# Substitutions in a minibinder against a Micromonosporaceae DUF4145 domain-containing protein

The target is a DUF4145 domain-containing protein from Micromonosporaceae: MEWDSLDEARTEVAASQSAELDKPKIDRGFDDLLPLTESHPTAAVMLAAQRVEAALAKALKANDIAPLRFAFVDMIRAAGRHGLIDNPTERVLHNLRVLRNEVAHSHEAELAGVTPARATDYVATAASMVDVLTSLAVRPTLPFPRQDAVDTEKGADSTN

The starting minibinder is: DDPDELFSEFLRYFVEFLERAKEASPEEKEKLRKEFYEFLREYGKDFPPKFVEEQKEVLEALLA

The two are predicted to dock like this:
């Protein structure tokens, strides 16, 4: 199940970037989703994913990065390609995306796999990602090496 | 056609409905409910019924 993949990716990000992922901390922007993790865990996952998506779009816009489309997968790829996020963060975002899609398109059995505990972990992971992406939107910078140097004319980029 | 694109489009509309529901007057709530059910009828066909029902319950809690 993709829930185990999310746990592994979240641990990898905590080891590499930072900070306080050992105990999920739901900030003010996600307080309204916490009750949903108990009563409507699928909806909590959906809404958390949307907030990550919106934050990612804002971060891309602030850094003048145009994805192929503003679909979640294309935004993640553009962010990785242009050095906005590192590989561990990209993996977390893809796991959040895949889980959201599975929740949205799965038959009843997969919906039963969305427990309150799993929805809570999803929401906490999403909140951590939104924090990262929001800081990138407020302080535009490309902190990681670009993975896609579109270049037939390499000199355009190398003048200094 | 792309599952990610379909889902992103659904989410954009769904979030707009939720934001309108938070600020809706009583008169606006009835109009909003009708628009939301039409939205679910159109987009809900691509999703399992249980998923659609859960989203409906979330919006109804805000309109209550």
């Amino acid at each position: 199940m993709e829930w185990d993949s999310l746990d592994e990716a979240r641990t990898e990000v905590a080891a590499s970037q930072s900070a306080e992922l050992d105990k999920p901390k739901i900030d003010r922007g996600f307080d309204d989703l916490l009750p949903l993790t108990e009563s409507h865990p699928t909806a909590a996952v959906m809404l958390a994913a949307q907030r990550v998506e919106a934050a990612l779009a804002k971060a891309l816009k602030a850094n003048d990065i145009a994805p192929l489309r503003f679909a979640f997968v294309d935004m993640i790829r553009a962010a990785g390609r242009h050095g906005l996020i590192d590989n561990p963060t990209e993996r977390v975002l893809h796991n959040l995306r895949v889980l959201r899609n599975e929740v949205a398109h799965s038959h009843e059995a997969e919906l039963a796999g969305v427990t309150p505990a799993r929805a809570t972990d999803y929401v906490a992971t999403a909140a951590s990602m939104v924090d990262v992406l929001t800081s990138l939107a407020v302080r535009p910078t490309l902190p990681f090496p670009r993975q896609d140097a579109v270049d037939t004319e390499k000199g355009a980029d190398s003048t200094n | 056609d792309d599952p990610d694109e379909l889902f992103s489009e659904f989410l954009r509309y769904f979030v707009e409905f939720l934001e309108r529901a938070k600020e809706a007057s009583p008169e606006e709530k009835e109009k909003l409910r009708k628009e939301f059910y039409e939205f679910l009828r159109e987009y809900g066909k691509d999703f399992p019924p249980k998923f659609v029902e859960e989203q409906k319950e979330v919006l109804e809690a805000l309109l209550a």

All structures and outcomes described here are computed predictions, plausible but not verified by measurement.

## The binder's first and third helices

Round 1 introduces Asp4Glu in the binder's first helix and Val58Gln in its third. Neither original residue has assignable contacts, because the starting design cannot be placed reliably on the target. The predicted consequence for complex formation is a loss. The variant's placement is also uncertain, leaving the cause unclear.

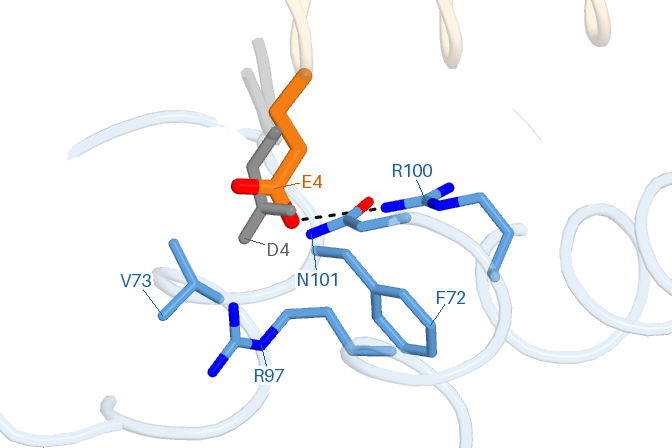
Binder substitution Asp4Glu, with the old side chain gray, the new one orange, and target residues including Arg97, Arg100 and Asn101 blue. Throughout, dashed lines are the polar contacts of just the one model drawn; the text goes by what most predictions agree on, which may be fewer bonds.

Round 2 makes Phe7Asn and Ser8Met at first-helix positions whose partners are likewise undefined. The bottom line is poorer predicted binding. An aromatic ring and a small hydroxyl group are given up together, but no dependable complex shows which matters.

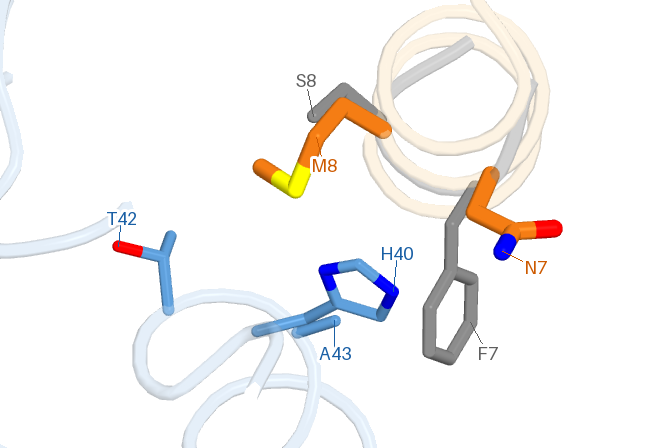
Phe7Asn and Ser8Met with target His40, Thr42 and Ala43, the old binder overlaid on the new pose.

Round 3 combines Leu6Glu, Ser8Glu and Leu11Phe in the same helix, again without known contacts. Predicted binding worsens. The helix gains negative charge and bulk but still finds no settled position.

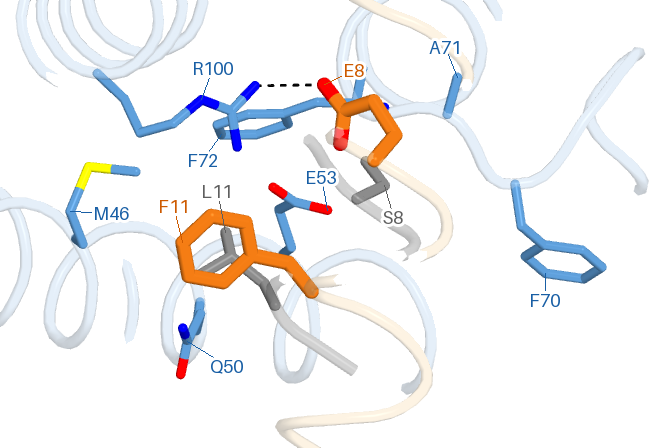
Ser8Glu and Leu11Phe with target Met46, Gln50, Glu53 and Arg100.

Round 4 pairs Ser8Asp with third-helix Phe51Tyr, neither site having an established partner. Per the model, the pair probably impairs recognition of the target. Both substitutions add polarity, though there are no reliable contacts to interpret.

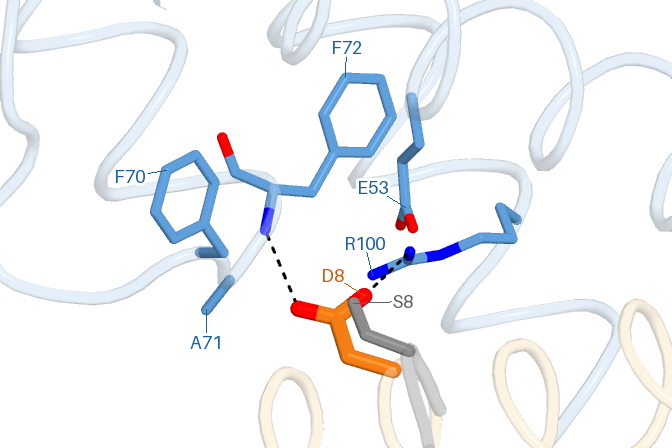
Ser8Asp with target Glu53, Phe70 and Arg100.

Round 5 tries Phe51Tyr with Phe7Met and Glu57Ser, still on the unplaced starting design. Relative to the running best, these seem to leave predicted complex formation unaffected. The binding mode remains unresolved, and the starting design is retained.

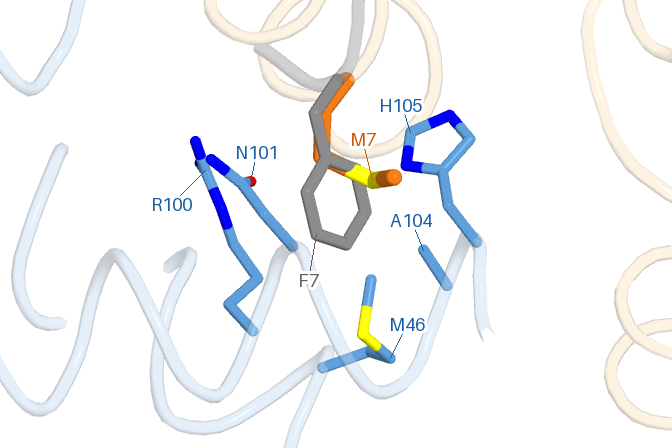
Phe7Met with target Arg100, Asn101, Ala104 and His105.

Round 6 makes Phe51Met and Gln55Leu, a turn apart on the third helix and without defined contacts beforehand. They yield a binder predicted to grip the target far more firmly, and it becomes the running best. The complex is now well defined: binder Met51 rests against target Thr42 and Met46, and binder Leu55 against target Ala43 and Leu47. Flexible methionine and nonpolar leucine plausibly suit this largely hydrophobic patch better than a rigid ring and an amide, although their contributions cannot be separated.

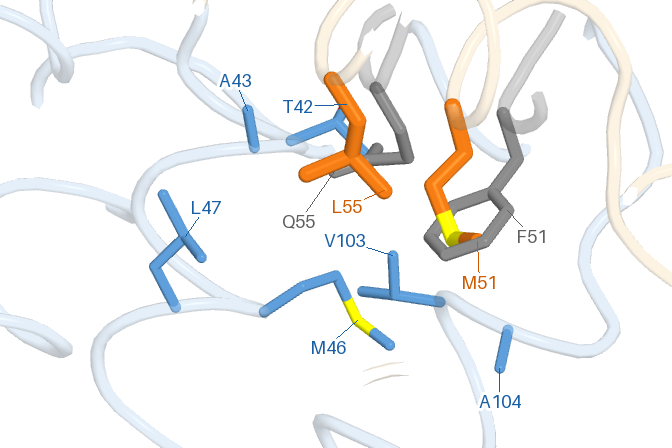
Phe51Met and Gln55Leu with target Thr42, Ala43, Met46 and Leu47.

## Polar contacts around target His40, Glu53 and Arg69

Round 7 introduces Ser8Arg and Glu57Gln. Binder Ser8 hydrogen-bonds to target Glu53 and Arg100, and binder Glu57 to target His40. The predicted effect on complex formation is a large loss. Arg8 forms a salt bridge with target Glu53 and bonds to the target's Phe70 backbone, but the hydrogen bonds to Arg100 and His40 disappear. Binder Asp4 also loses target Val73 and Arg97. A long cation may fit poorly near the target's arginines, though Gln57 could share responsibility.

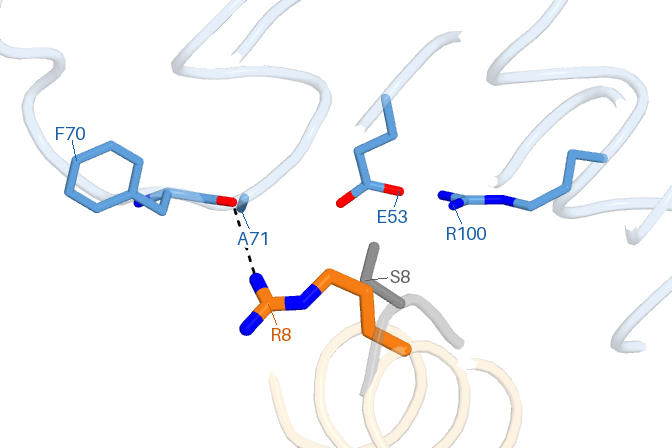
Ser8Arg with target Glu53, Phe70, Ala71 and Arg100.

Round 8 makes Glu5Ile and Val15Ser in the first helix. Binder Glu5 forms a salt bridge with target Arg69 and touches Ala71 in the same loop, while binder Val15 lies against target Gln50. The net result is poorer predicted binding. Ile5 keeps only the Ala71 contact, and Ser15 hydrogen-bonds to Gln50. The lost charge pair and nonpolar packing may outweigh both that bond and a new salt bridge from binder Lys22 to target Asp32.

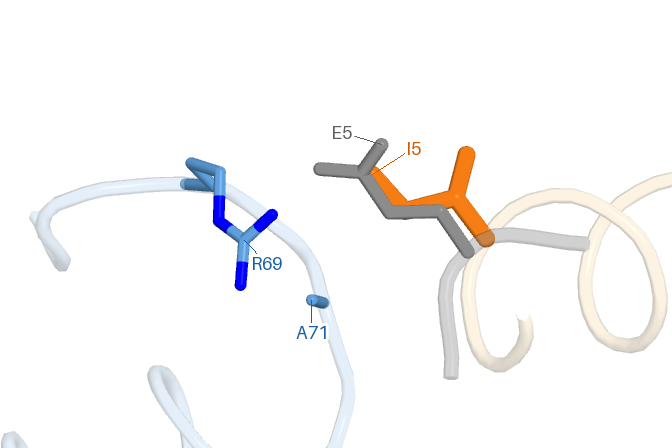
Glu5Ile with target Arg69 and Ala71.

Round 9 combines Asp2Glu, Glu54Ala and Glu57Asp. Binder Asp2 pairs with target Arg69, and Glu57 with target His40. Binder Glu54, in the third helix, lies against target His40 and Thr42, hydrogen-bonding to the Thr42 side chain and the backbone of Thr42 and Ala43. Predicted binding worsens sharply. Asp57 preserves its contacts, but Glu2 has no steady partner and Ala54 touches only His40. Alanine's side chain cannot accept hydrogen bonds, which is probably part of the explanation.

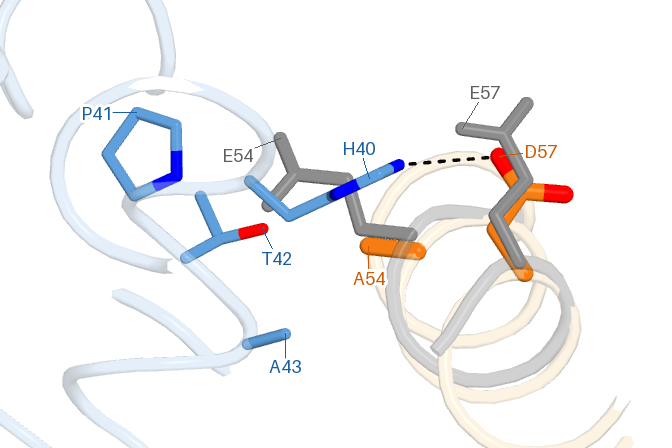
Glu54Ala and Glu57Asp with target His40, Pro41, Thr42 and Ala43.

## The surface around target Thr42, Leu47 and Leu111

Round 10 pairs Phe14Leu, at a first-helix contact with target Leu47, with Glu54Ser, at the residue bonded to the target backbone. The model suggests that recognition is probably much impaired. Both smaller side chains merely graze their partners, and binder Met51 and Leu55 lose target Thr42 and Leu47, respectively. Serine can hydrogen-bond but appears too short to replace glutamate here.

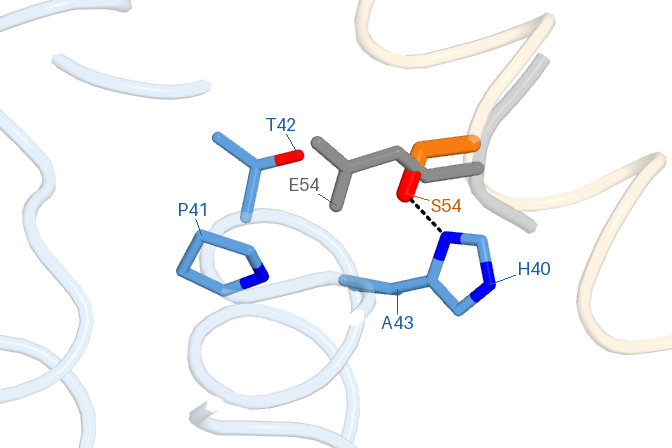
Glu54Ser with target His40, Pro41, Thr42 and Ala43.

Round 11 introduces Lys50Leu and Glu57Lys in the third helix, where Lys50 leans on target Leu111 and Glu57 bonds to target His40. Relative to the running best, the pair seems to disfavor modelled complex formation. Both replacements still touch their partners, but the His40 hydrogen bond is gone, as is the bond from binder Glu54 to the target's Thr42 side chain. As with Gln57, losing the carboxylate may be costly.

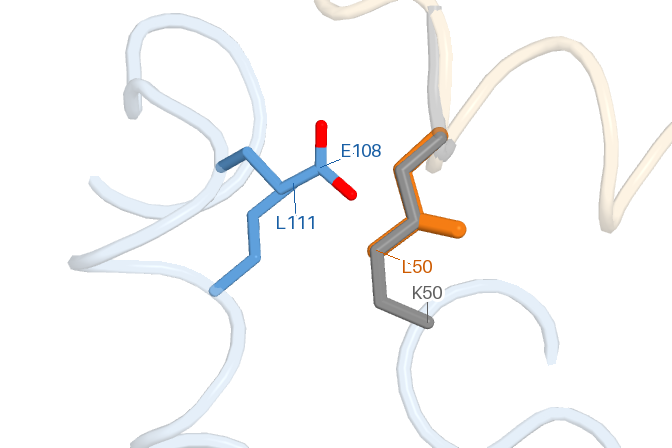
Lys50Leu with target Glu108 and Leu111.

Round 12 makes Leu11Phe and Glu54Val. Binder Leu11 sits against target Met46 and Gln50, while Glu54 holds target Thr42 and Ala43. The resulting binder is expected to grip far less firmly than the running best. Phe11 keeps the same partners, but Val54 touches only target His40, and binder Leu55 leaves target Ala43 and Leu47. Removing the hydrogen bonds may loosen the adjacent packing.

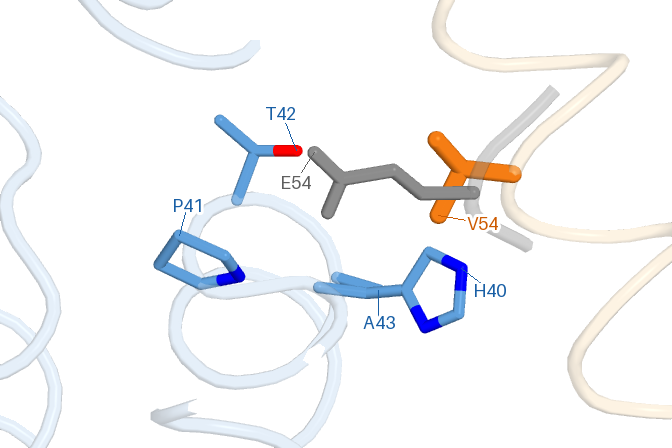
Glu54Val with target His40, Pro41, Thr42 and Ala43.

Round 13 combines Glu5Asp, Phe7Asn and Glu54Ile. The two glutamates engage the target's Arg69 loop and Thr42 region, and binder Phe7 covers target Arg100, Asn101, Ala104 and His105. The computed consequence is a large loss in complex formation. Asp5 keeps its salt bridge but approaches the like-charged target Asp74, Asn7 trades most of its packing for hydrogen bonds, and Ile54 touches target His40 and Ala43 without bonding. Any of these could contribute.

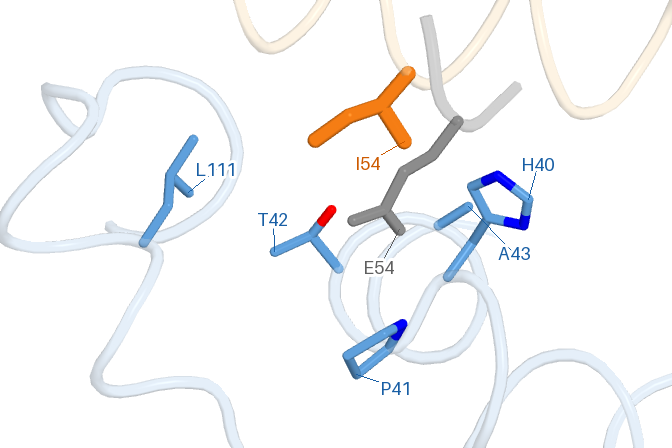
Glu54Ile with target His40, Thr42, Ala43 and Leu111.

Round 14 pairs Phe14Leu with Val58Met, whose original residues contact target Leu47 and Leu36, respectively. The upshot is much poorer predicted binding. Both contacts survive, and Met58 also reaches target Leu47 as binder Leu55 loses it. Crowding is possible, but the contacts do not explain so large a decline.

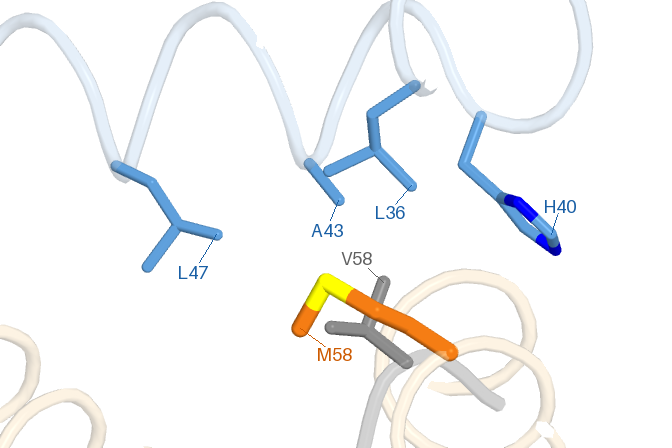
Val58Met with target Leu36, His40, Ala43 and Leu47.

## The target helices bearing Arg100 and Met46

Round 15 introduces Pro3Glu, Phe7Leu and Leu55Phe. Binder Pro3 only brushes target His105, Phe7 lies along that same target helix, and Leu55 meets target Ala43 and Leu47. Per the model, the set probably enhances recognition, and it is carried forward as the running best. Glu3 now rests on His105, Leu7 retains target Arg100, Asn101 and Ala104, and Phe55 contacts target Ala43 and Met46. The backbone of binder Asp4 gains a hydrogen bond to Arg100, and binder Lys22 pairs with target Asp32. The first helix may seat better, but no single substitution can be credited.

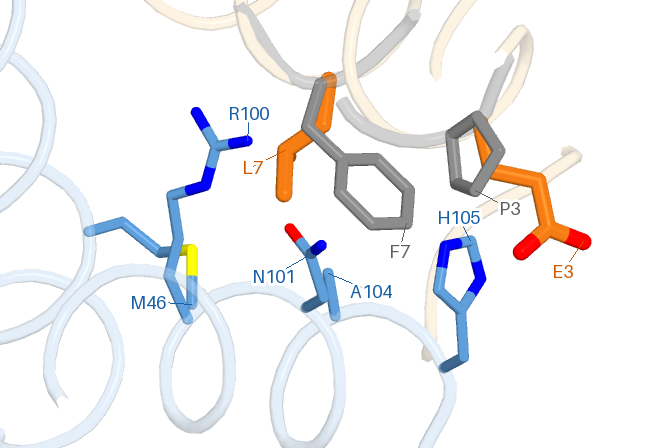
Phe7Leu and Pro3Glu with target Arg100, Asn101, Ala104 and His105.

Round 16 makes Asp4Leu, Phe14Met and Glu54Gln. Binder Asp4 forms salt bridges with target Arg97 and Arg100, Phe14 contacts target Leu47, and Glu54 bonds to target Thr42 and Ala43. Predicted complex formation seems unaffected, and the running best stands. Leu4 touches only target Asn101 and Met14 has no steady contact, although binder Phe55 picks up Leu47 and may compensate. Gln54 preserves the bonds to the target backbone, suggesting that reach and hydrogen bonding matter more there than charge.

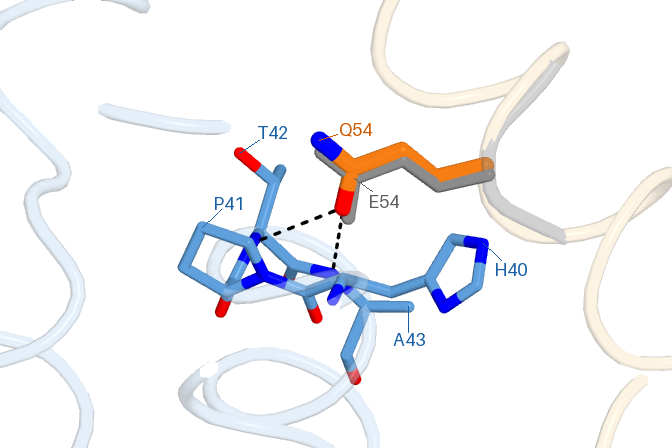
Glu54Gln with target His40, Pro41, Thr42 and Ala43.

Round 17 combines Pro48Ser, Lys50Val and Phe55Leu. Pro48, in a binder loop, touches target Ala104 and Leu111, Lys50 shares Leu111, and Phe55 meets target Ala43 and Met46. The variant is predicted to grip about as firmly as the running best and is not retained. Ser48 hydrogen-bonds to the target backbone at Ala104 and Ser106, Val50 contacts target Glu108 and Leu111, and Leu55 exchanges Met46 for target Leu47. The new contacts may offset those lost.

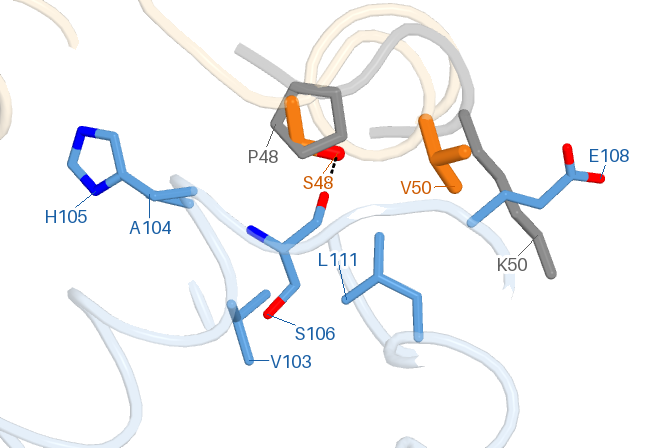
Pro48Ser and Lys50Val with target Ala104, Ser106, Glu108 and Leu111.

Round 18 makes only Lys50Val and Phe55Leu, at the same contacts with target Leu111, Ala43 and Met46. The prediction is no appreciable difference in complex formation, so the running best stays. Val50 and Leu55 find the same partners as in round 17. The comparison suggests that position 48 accepts proline or serine, and that leucine serves at 55, at least alongside Val50.

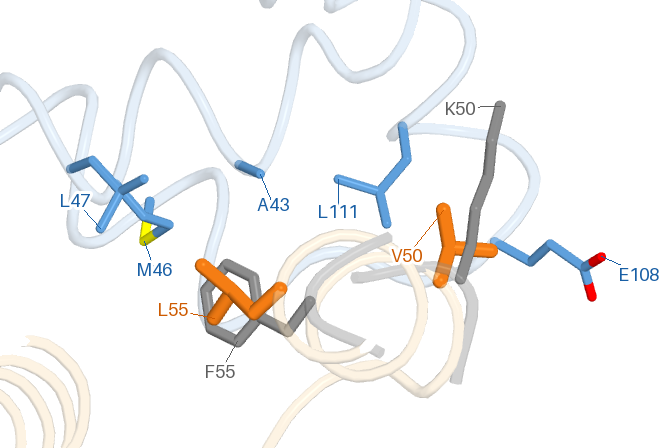
Phe55Leu and Lys50Val with target Ala43, Met46, Leu47, Glu108 and Leu111.

## The interface as a whole

The best design overall comes from round 15 and differs from the start by Pro3Glu, Phe7Leu, Phe51Met and Gln55Phe. It has a confidently modelled interface and far better predicted binding than the starting design.

Its sequence is: DDEDELLSEFLRYFVEFLERAKEASPEEKEKLRKEFYEFLREYGKDFPPKMVEEFKEVLEALLA

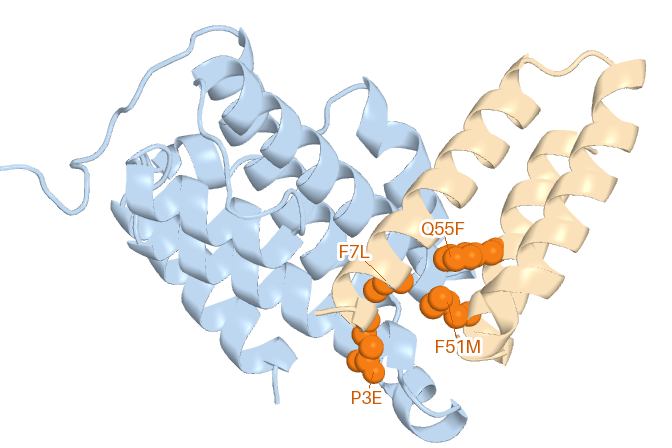
The final complex, with the target pale blue, the binder pale orange, and side chains that differ from the start as orange spheres.

The predictions favor a third helix with hydrophobic side chains against the target's Thr42 to Leu47 patch: methionine at binder position 51 and phenylalanine or leucine at 55. Position 54 appears to need glutamate or glutamine to reach the backbone of target Thr42 and Ala43, while an acidic residue at 57 keeps the hydrogen bond to target His40. On the binder's first helix, they favor glutamate at 5 facing target Arg69, a small serine at 8, and nonpolar residues at 7, 11, 14, 15 and 18, with Leu7 accompanied by Glu3. Binder positions 4, 48 and 50 appear more permissive.

The predictions disfavor short or nonpolar side chains at binder position 54 most consistently. They also caution against arginine at 8, glutamine or lysine at 57, leucine at 14 and methionine at 58, although each of these appears only in combination with other substitutions.